# Reading an interface: a nanobody against PqqD

The target is coenzyme PQQ synthesis protein D (PqqD) from Actinomycetes, and the binder is a nanobody. Residues are numbered sequentially along each chain shown.

Target sequence: MVTFAARVILTETEHGTVLLDERTGRYWITNDTATTVLRSFAEGGTVLDAASALCESNPGLDMNDAERDVTALLDQLRHGGLVLS

Starting binder sequence: QVQLQESGGGLVQPGGSLRLSCSASGSISRFIAMGWYRQALGKQRELVANIFSFGKIIYIDSVKGRFTISRDNAKNMVYLQMNSLKPEDTAVYFCNAASQKGFITQLTDGYWGQGTQVTVSS

Modelled complex:
Amino acid sequence: MVTFAARVILTETEHGTVLLDERTGRYWITNDTATTVLRSFAEGGTVLDAASALCESNPGLDMNDAERDVTALLDQLRHGGLVLS
Amino acid sequence: QVQLQESGGGLVQPGGSLRLSCSASGSISRFIAMGWYRQALGKQRELVANIFSFGKIIYIDSVKGRFTISRDNAKNMVYLQMNSLKPEDTAVYFCNAASQKGFITQLTDGYWGQGTQVTVSS
Repeated sequence: MVTFAARVILTETEHGTVLLDERTGRYWITNDTATTVLRSFAEGGTVLDAASALCESNPGLDMNDAERDVTALLDQLRHGGLVLS
Repeated sequence: QVQLQESGGGLVQPGGSLRLSCSASGSISRFIAMGWYRQALGKQRELVANIFSFGKIIYIDSVKGRFTISRDNAKNMVYLQMNSLKPEDTAVYFCNAASQKGFITQLTDGYWGQGTQVTVSS
């Protein structure tokens, strides 16, 4: 289960999600792929749930590739301090 | 490689106005976001205003209603119109441009200009 830090505000836009860390004042912008993953995590989804959502929205993307993409995004979120685990 | 050059800084009295310009050495349409940051003496660099390629604009609360960010894609320019200036606005102002790479991009990891000094004397 992936949990965003309470100070992080997510705002979806037509091009991606804007993330604001209210403690540091830092901003990030995601692509559409990451928005799908973030949406799944916000709904309590697992890495597998997010990967499944990516496969549904991207015909031809296999599950192993999707899991790798989700894991890479999760690592970047952790490095930025945007998630608790 | 993209180069950013700020201009328009200077000394101004409280209540005055300045217009900052940022010139890019290439097309600004390739950037997901361009913006202005500022750094006062002894403080961390902070966002002032940001404009995304899809039209969303963000201002920090202390400048809302006084500052206006805009862009001119044909001229590869980004501007910051600063009205009703206060001594607290004194800082070096930096232009920033970020390209989206991969899943997530921290906006400060992009390109930076060298900065232009804005001084509001009391």

Every structure and every effect on binding described here is computed, read from a structure prediction model's own scoring of the interface, and none is measured.

## Trial 1: I104N

Q: Could you possibly give me your verdict on I104N, in the binder's CDR3: a help, a hindrance, or neither for binding the target?

A: A hindrance, and a large one, the model predicts. I104 packs against the target's W28, T30, L73 and Q76. N104 only grazes W28, and the whole binder shifts in its predicted pose. A likely reason is polarity: N is a poor replacement for a greasy side chain on a largely nonpolar patch. The starting binder remains the working design.

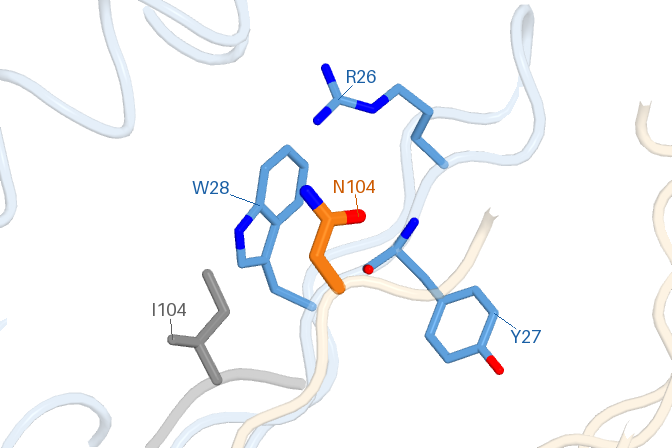
Close-up of I104N, with the old side chain gray, the new one orange and target residues R26, Y27 and W28 blue; the old binder is laid onto the new pose. These views use one predicted model apiece and draw its polar contacts as dashes; the text counts only contacts that most of the models share.

## Trial 2: Q100R and F103W

Q: Verdict on Q100R with F103W, two replacements in the binder's CDR3?

A: Beneficial, by a clear predicted margin, so both enter the working design. R100 does what Q100 did: its side chain H-bonds to the backbone of the target's T30, and it packs on N31. W103 keeps F103's backbone-to-backbone H-bond with N31 and its packing on T33, D69 and L73, and adds packing on N31, A34 and L54. The larger aromatic side chain probably helps by covering more surface, but the two replacements arrive together, so neither can claim the gain.

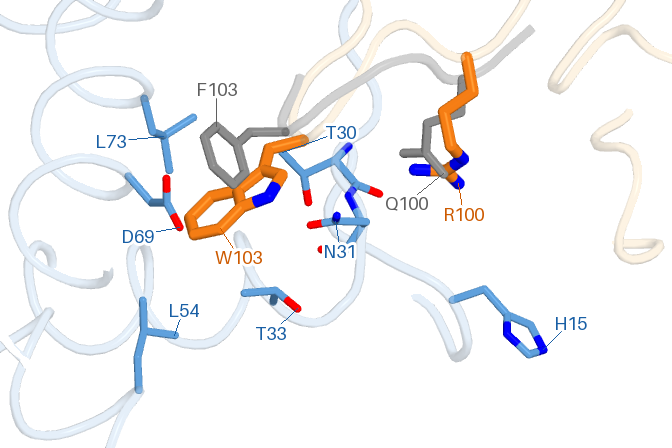
Close-up of Q100R and F103W, with target residues H15, T30, N31, T33, L54, D69 and L73.

## Trial 3: F52L and T105Y

Q: If you tried F52L, in CDR2, and T105Y, in CDR3, together in the binder, what outcome for binding would you anticipate?

A: A decline, and a steep one in the prediction. In the working design, F52 packs on the target's I29, and T105 pairs with I29 backbone to backbone. With both replaced, the model finds no placement it trusts, so there are no new contacts to interpret. The added bulk of Y105 may be hard to fit, but the pair leaves the blame unassigned. The working design is unchanged.

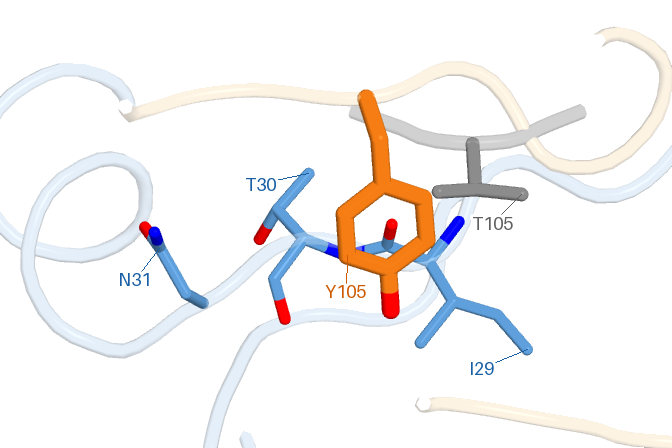
Close-up of T105Y, with target residues I29, T30 and N31.

## Trial 4: I32T and L107F

Q: Could you possibly give me your verdict on I32T, in CDR1, with L107F, in CDR3: a help, a hindrance, or neither?

A: A hindrance, again predicted to be large. T32 still packs on the target's I29, as I32 did. The visible change is at 107: L107 packs on Y27, W28 and I29 and shares a backbone-to-backbone H-bond with Y27, whereas F107 keeps only the packing on Y27. The pose shifts too, and F54 loses H15. Perhaps the bulkier ring fits poorly, though this pair can't prove it. Neither replacement is kept.

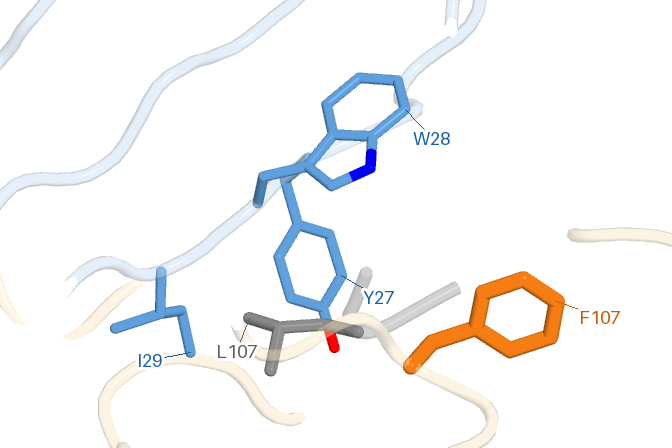
Close-up of L107F, with target residues Y27, W28 and I29.

## Trial 5: F54Y and L107V

Q: Verdict on F54Y, in CDR2, with L107V, in CDR3?

A: Detrimental, though the predicted loss is plain rather than drastic. F54 packs on the target's H15; Y54 moves to T11, T13 and V18 as the pose shifts. V107 still packs on Y27 but loses L107's contacts with W28 and I29 and its backbone H-bond with Y27. The smaller V plausibly covers less surface, yet the cost can't be divided between the two sites. The working design stands.

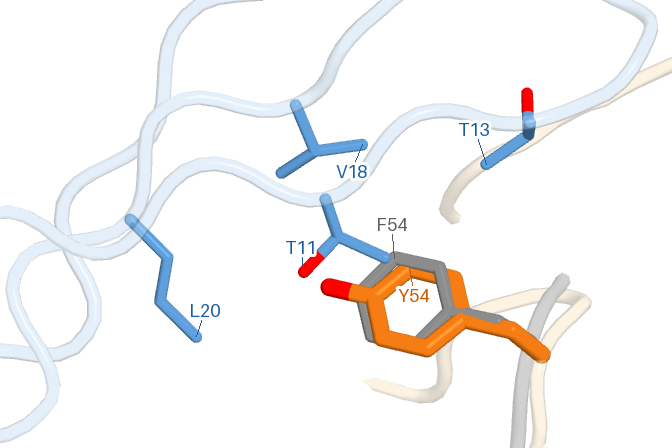
Close-up of F54Y, with target residues T11, T13, V18 and L20; the old binder is laid onto the new pose.

## Trial 6: L107F

Q: If you tried L107F by itself in the binder's CDR3, what outcome for binding would you anticipate?

A: A decline, and the model expects a large one. This time no partner shares the blame. F107 keeps the backbone H-bond with the target's Y27 and packs on Y27 and R26, but gives up W28 and I29. The pose shifts, and F52 and F54 lose their contacts with I29 and H15. The likeliest reading is size: an F here seems too bulky for the original arrangement. L107 stays.

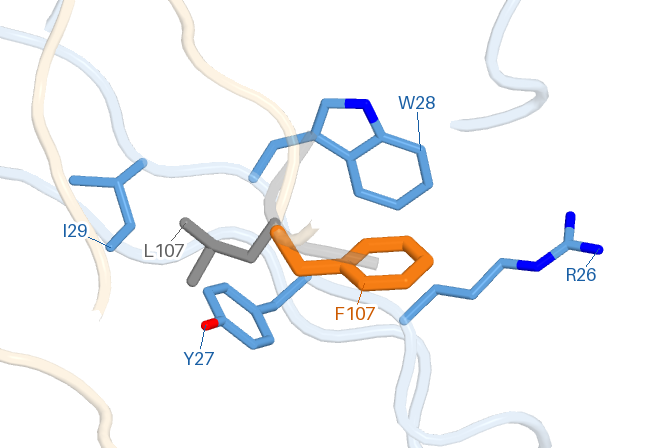
Close-up of L107F, with target residues R26, Y27, W28 and I29.

## Trial 7: R30S and Q106R

Q: Could you possibly give me your verdict on R30S, in CDR1, with Q106R, in CDR3: a help, a hindrance, or neither?

A: A help, the model predicts, and both replacements join the working design. The contacts don't explain why. Position 30 has no steady contact with the target before or after. R106 packs on W28 just as Q106 did, but now sits near the target's R26, and two positive charges should repel. Elsewhere, I58 gains packing on Y27, while R100, L107 and T108 each lose a contact. The cause stays open.

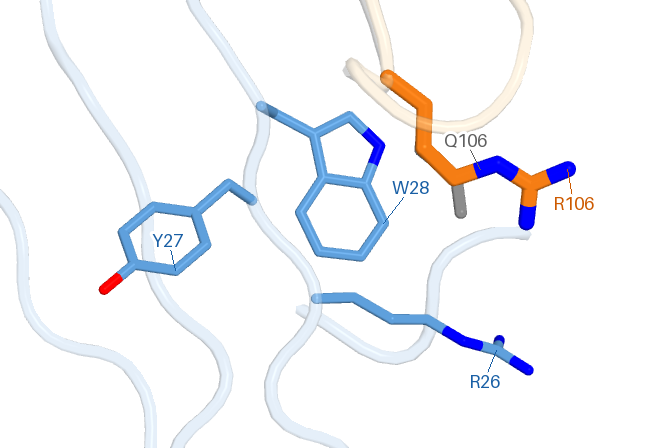
Close-up of Q106R, with target residues R26, Y27 and W28.

## Trial 8: G102P and L107I

Q: Verdict on G102P with L107I, both in CDR3?

A: Detrimental, heavily so in the prediction. G102 lightly touches the target's N31, while L107 packs on Y27 and H-bonds with it backbone to backbone. The doubly changed binder gets no reliable placement, so its contacts can't be read. One suspicion is that P, a rigid residue, disturbs a loop that flexible G allows, but L107I could matter as well. Both are dropped.

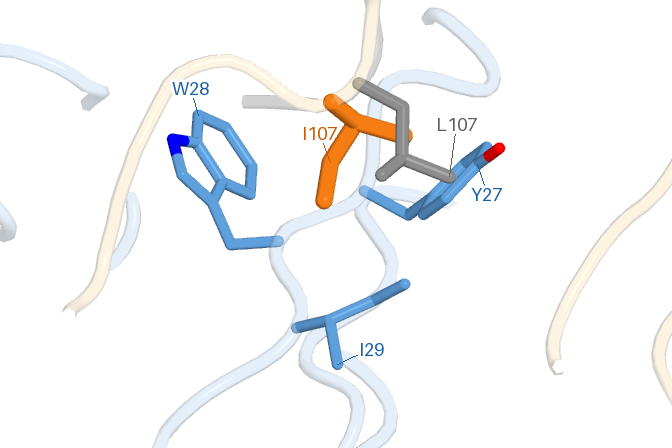
Close-up of L107I, with target residues Y27, W28 and I29.

## Trial 9: F52N and R100L

Q: If you tried F52N, in CDR2, and R100L, in CDR3, together, what outcome for binding would you anticipate?

A: A decline, predicted to be severe. F52 packs on the target's V18 and I29, and the side chain of R100 H-bonds to the backbone of H15 and T30. L has no side-chain group that can make such H-bonds, and N is a polar stand-in for a nonpolar ring, so both swaps look unfavorable. The model can't place the variant with confidence, however, and can't separate them. The working design continues unaltered.

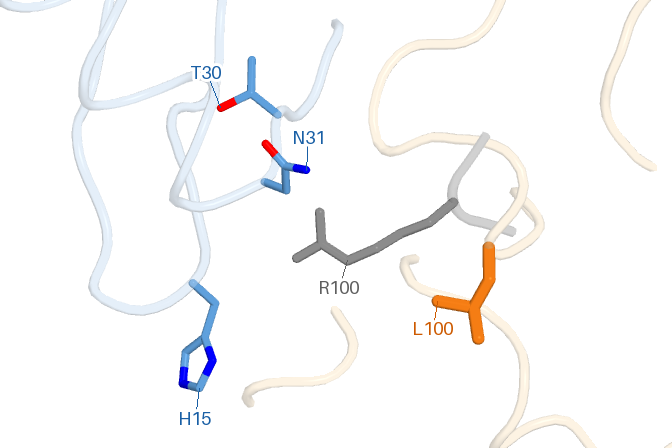
Close-up of R100L, with target residues H15, T30 and N31; the variant is laid onto the earlier design's pose.

## Trial 10: F54Q and W103A

Q: Could you possibly give me your verdict on F54Q, in CDR2, with W103A, in CDR3: a help, a hindrance, or neither?

A: A hindrance, and a large one as modelled. F54 packs on the target's T13, H15 and I29. W103 packs on N31, T33, A34, L54, D69 and L73, besides its backbone H-bond with N31. A is far too small to cover that area, which is a reasonable suspect, but F54Q may contribute. No trustworthy pose emerges to settle it. Both originals remain.

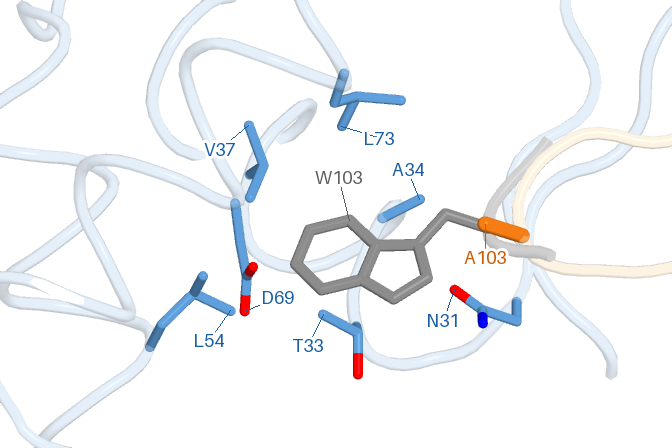
Close-up of W103A, with target residues N31, T33, A34, V37, L54, D69 and L73.

## Trial 11: T108D

Q: Verdict on T108D, alone in CDR3?

A: Beneficial, by a clear predicted margin, and it enters the working design. T108 has no steady contact with the target. D108 forms a salt bridge with the target's R26. Opposite charges attract, which is the natural explanation, and with a single replacement the predicted gain belongs to this position.

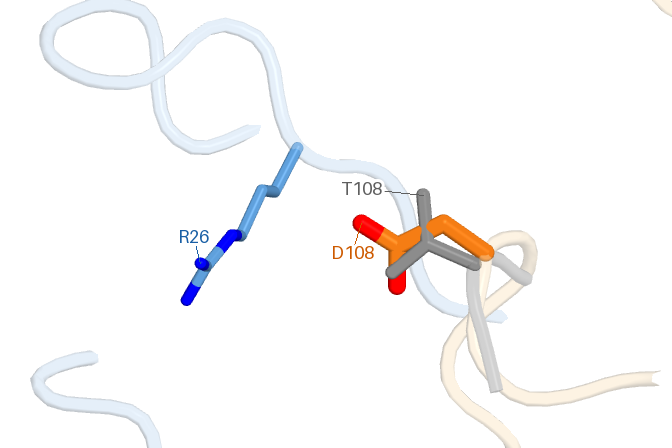
Close-up of T108D, with target residue R26.

## Trial 12: L107F and D108V

Q: If you tried L107F and D108V together in CDR3, what outcome for binding would you anticipate?

A: A decline, and a large one by prediction. L107 packs on and H-bonds with the target's Y27, and D108 holds the salt bridge with R26. V carries no charge, so it can't keep that bridge. L107F has already looked costly alone, in trial 6, so the share due to D108V is unknown. The pose is too uncertain to say more. The working design holds.

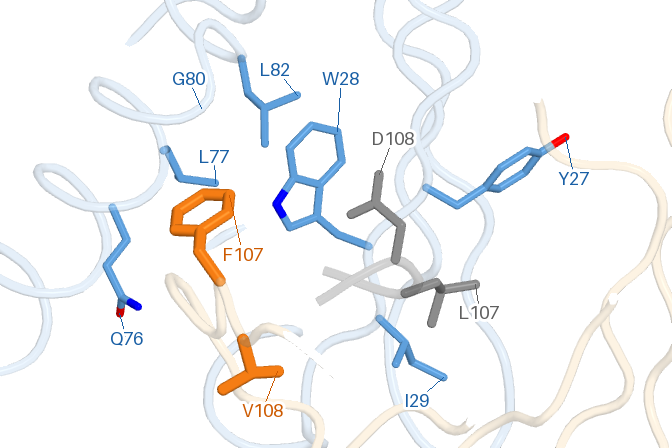
Close-up of L107F and D108V, with target residues Y27, W28, I29, Q76, L77, G80 and L82; the variant is laid onto the earlier design's pose.

## Trial 13: F54V and K56L

Q: Could you possibly give me your verdict on F54V with K56L, both in CDR2: a help, a hindrance, or neither?

A: A hindrance, with a large predicted loss. F54 packs on the target's T13, H15 and I29; V54 keeps only H15, as might be expected of a smaller side chain. Position 56 has just faint contact with T13 and V18 either way. Nearby, R100 loses its H-bonds to the backbone of H15 and T30. The contacts point toward 54, but the pair doesn't isolate it. Neither is adopted.

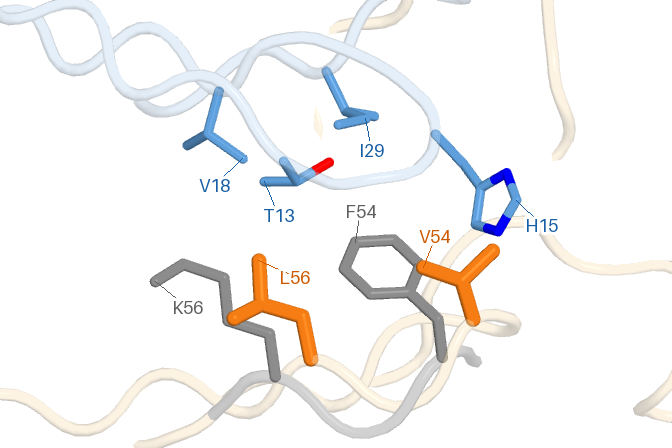
Close-up of F54V and K56L, with target residues T13, H15, V18 and I29.

## Trial 14: R100Q and L107V

Q: Verdict on R100Q with L107V, both in CDR3?

A: Detrimental, and strongly so in the model's estimate. V107 keeps the backbone H-bond and the packing on the target's Y27, and even adds W28. Q100 does less well: R100's H-bonds to the backbone of H15 and T30 give way to light touches on I29, T30 and N31. Q's shorter side chain may not reach as far, though L107V isn't cleared. The working design keeps R100 and L107.

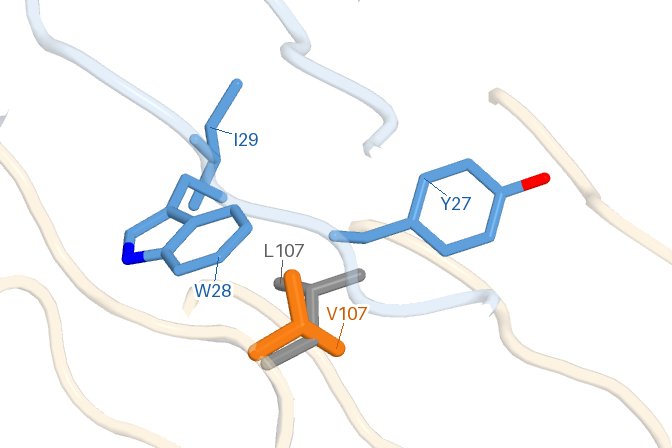
Close-up of L107V, with target residues Y27, W28 and I29.

## Trial 15: F54V and G102D

Q: If you tried F54V, in CDR2, and G102D, in CDR3, together, what outcome for binding would you anticipate?

A: A decline, once more a large predicted one. F54 packs on the target's T13, H15 and I29, while G102 only brushes N31. V offers less surface than F, and D brings a charge and a side chain where G has neither. Either could hurt, but the model settles on no dependable pose. Both are set aside.

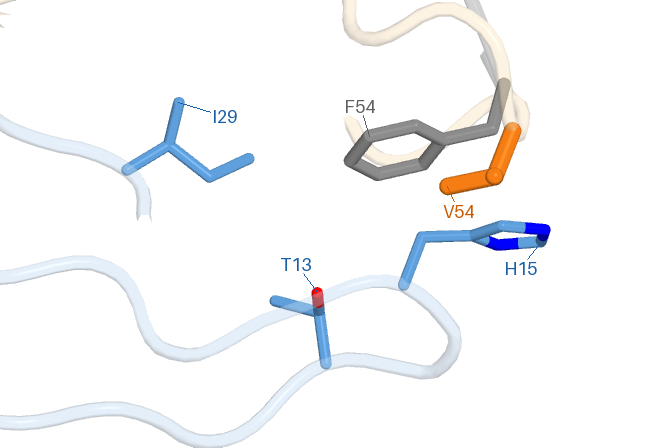
Close-up of F54V, with target residues T13, H15 and I29.

## Trial 16: I58W and I104E

Q: Could you possibly give me your verdict on I58W, in CDR2, with I104E, in CDR3: a help, a hindrance, or neither?

A: A hindrance, and the predicted loss is large. I58 packs on the target's Y27; W58 turns to E22, T24 and G25, with a side-chain H-bond to the backbone of E22. I104 packs on W28, T30, L73 and Q76; E104 has no steady contact, and the pose shifts. A charged side chain likely suits that mostly nonpolar patch badly, but I58W shares the trial. The working design stays put.

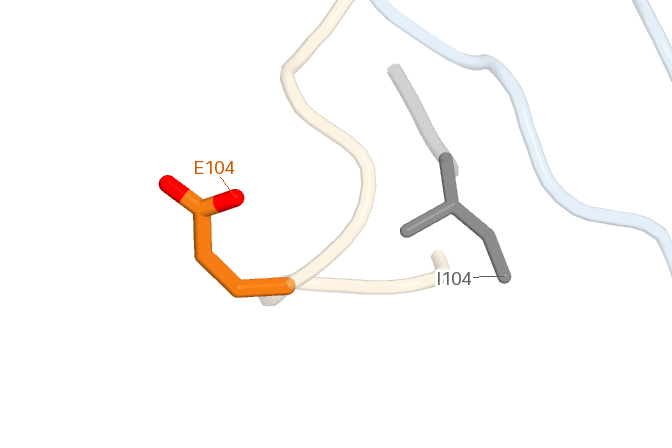
Close-up of I104E, with the old binder laid onto the new pose and no target residue close enough to be drawn.

## Trial 17: G102I and L107V

Q: Verdict on G102I with L107V, both in CDR3?

A: Detrimental, by a large predicted margin. G102 touches the target's N31 only lightly, and L107 packs on Y27 and H-bonds with it backbone to backbone. I puts a bulky side chain where G has none, which may crowd the loop, but no confident pose shows it, and L107V is involved too. Neither is carried forward.

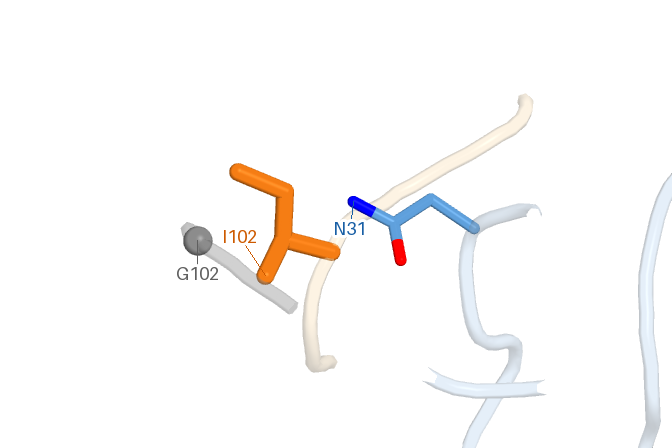
Close-up of G102I, with target residue N31.

## The final design

The best design overall is the one reached in trial 11. It carries Q100R, F103W, R30S, Q106R and T108D, and is predicted to bind far better than the start. Whether it binds in reality is unknown.

Final binder sequence: QVQLQESGGGLVQPGGSLRLSCSASGSISSFIAMGWYRQALGKQRELVANIFSFGKIIYIDSVKGRFTISRDNAKNMVYLQMNSLKPEDTAVYFCNAASRKGWITRLDDGYWGQGTQVTVSS

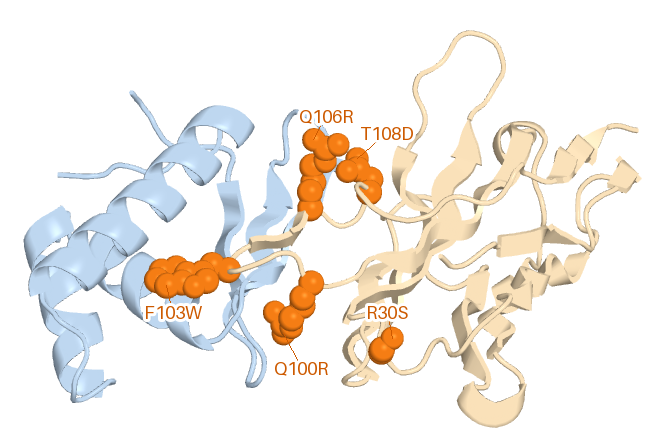
The whole final complex, with the target pale blue, the binder pale orange and the side chains that differ from the start shown as orange spheres.

## What this target wants from a binder

Q: So what do the predictions favor?

A: Above all, a well-filled CDR3. Position 104 wants a nonpolar side chain such as I against W28 and L73: N fails alone, and E fails in company. Position 103 favors a large aromatic, with W the best seen, although it arrives alongside Q100R. Position 100 favors R, which H-bonds to the backbone of H15 and T30; L and Q both do badly there, but only in pairs. Position 107 favors L. F is costly even alone, while V and I are never tested alone.

Charge matters near the target's R26. A negative D at 108 is the clearest single gain. R at 106 is accepted despite its like charge, for reasons the contacts don't reveal.

In CDR2, F at 52 and 54 looks worth keeping for its nonpolar packing, and I at 58 for its contact with Y27. Every replacement tried at these sites comes in a losing pair, so that advice is tentative. The same doubt applies to G102, where P, D and I all accompany losses, and to T105, whose backbone pairs with I29.

What should you avoid? Polar or charged side chains at 104, F at 107, and, more tentatively, small side chains at 54 and 103.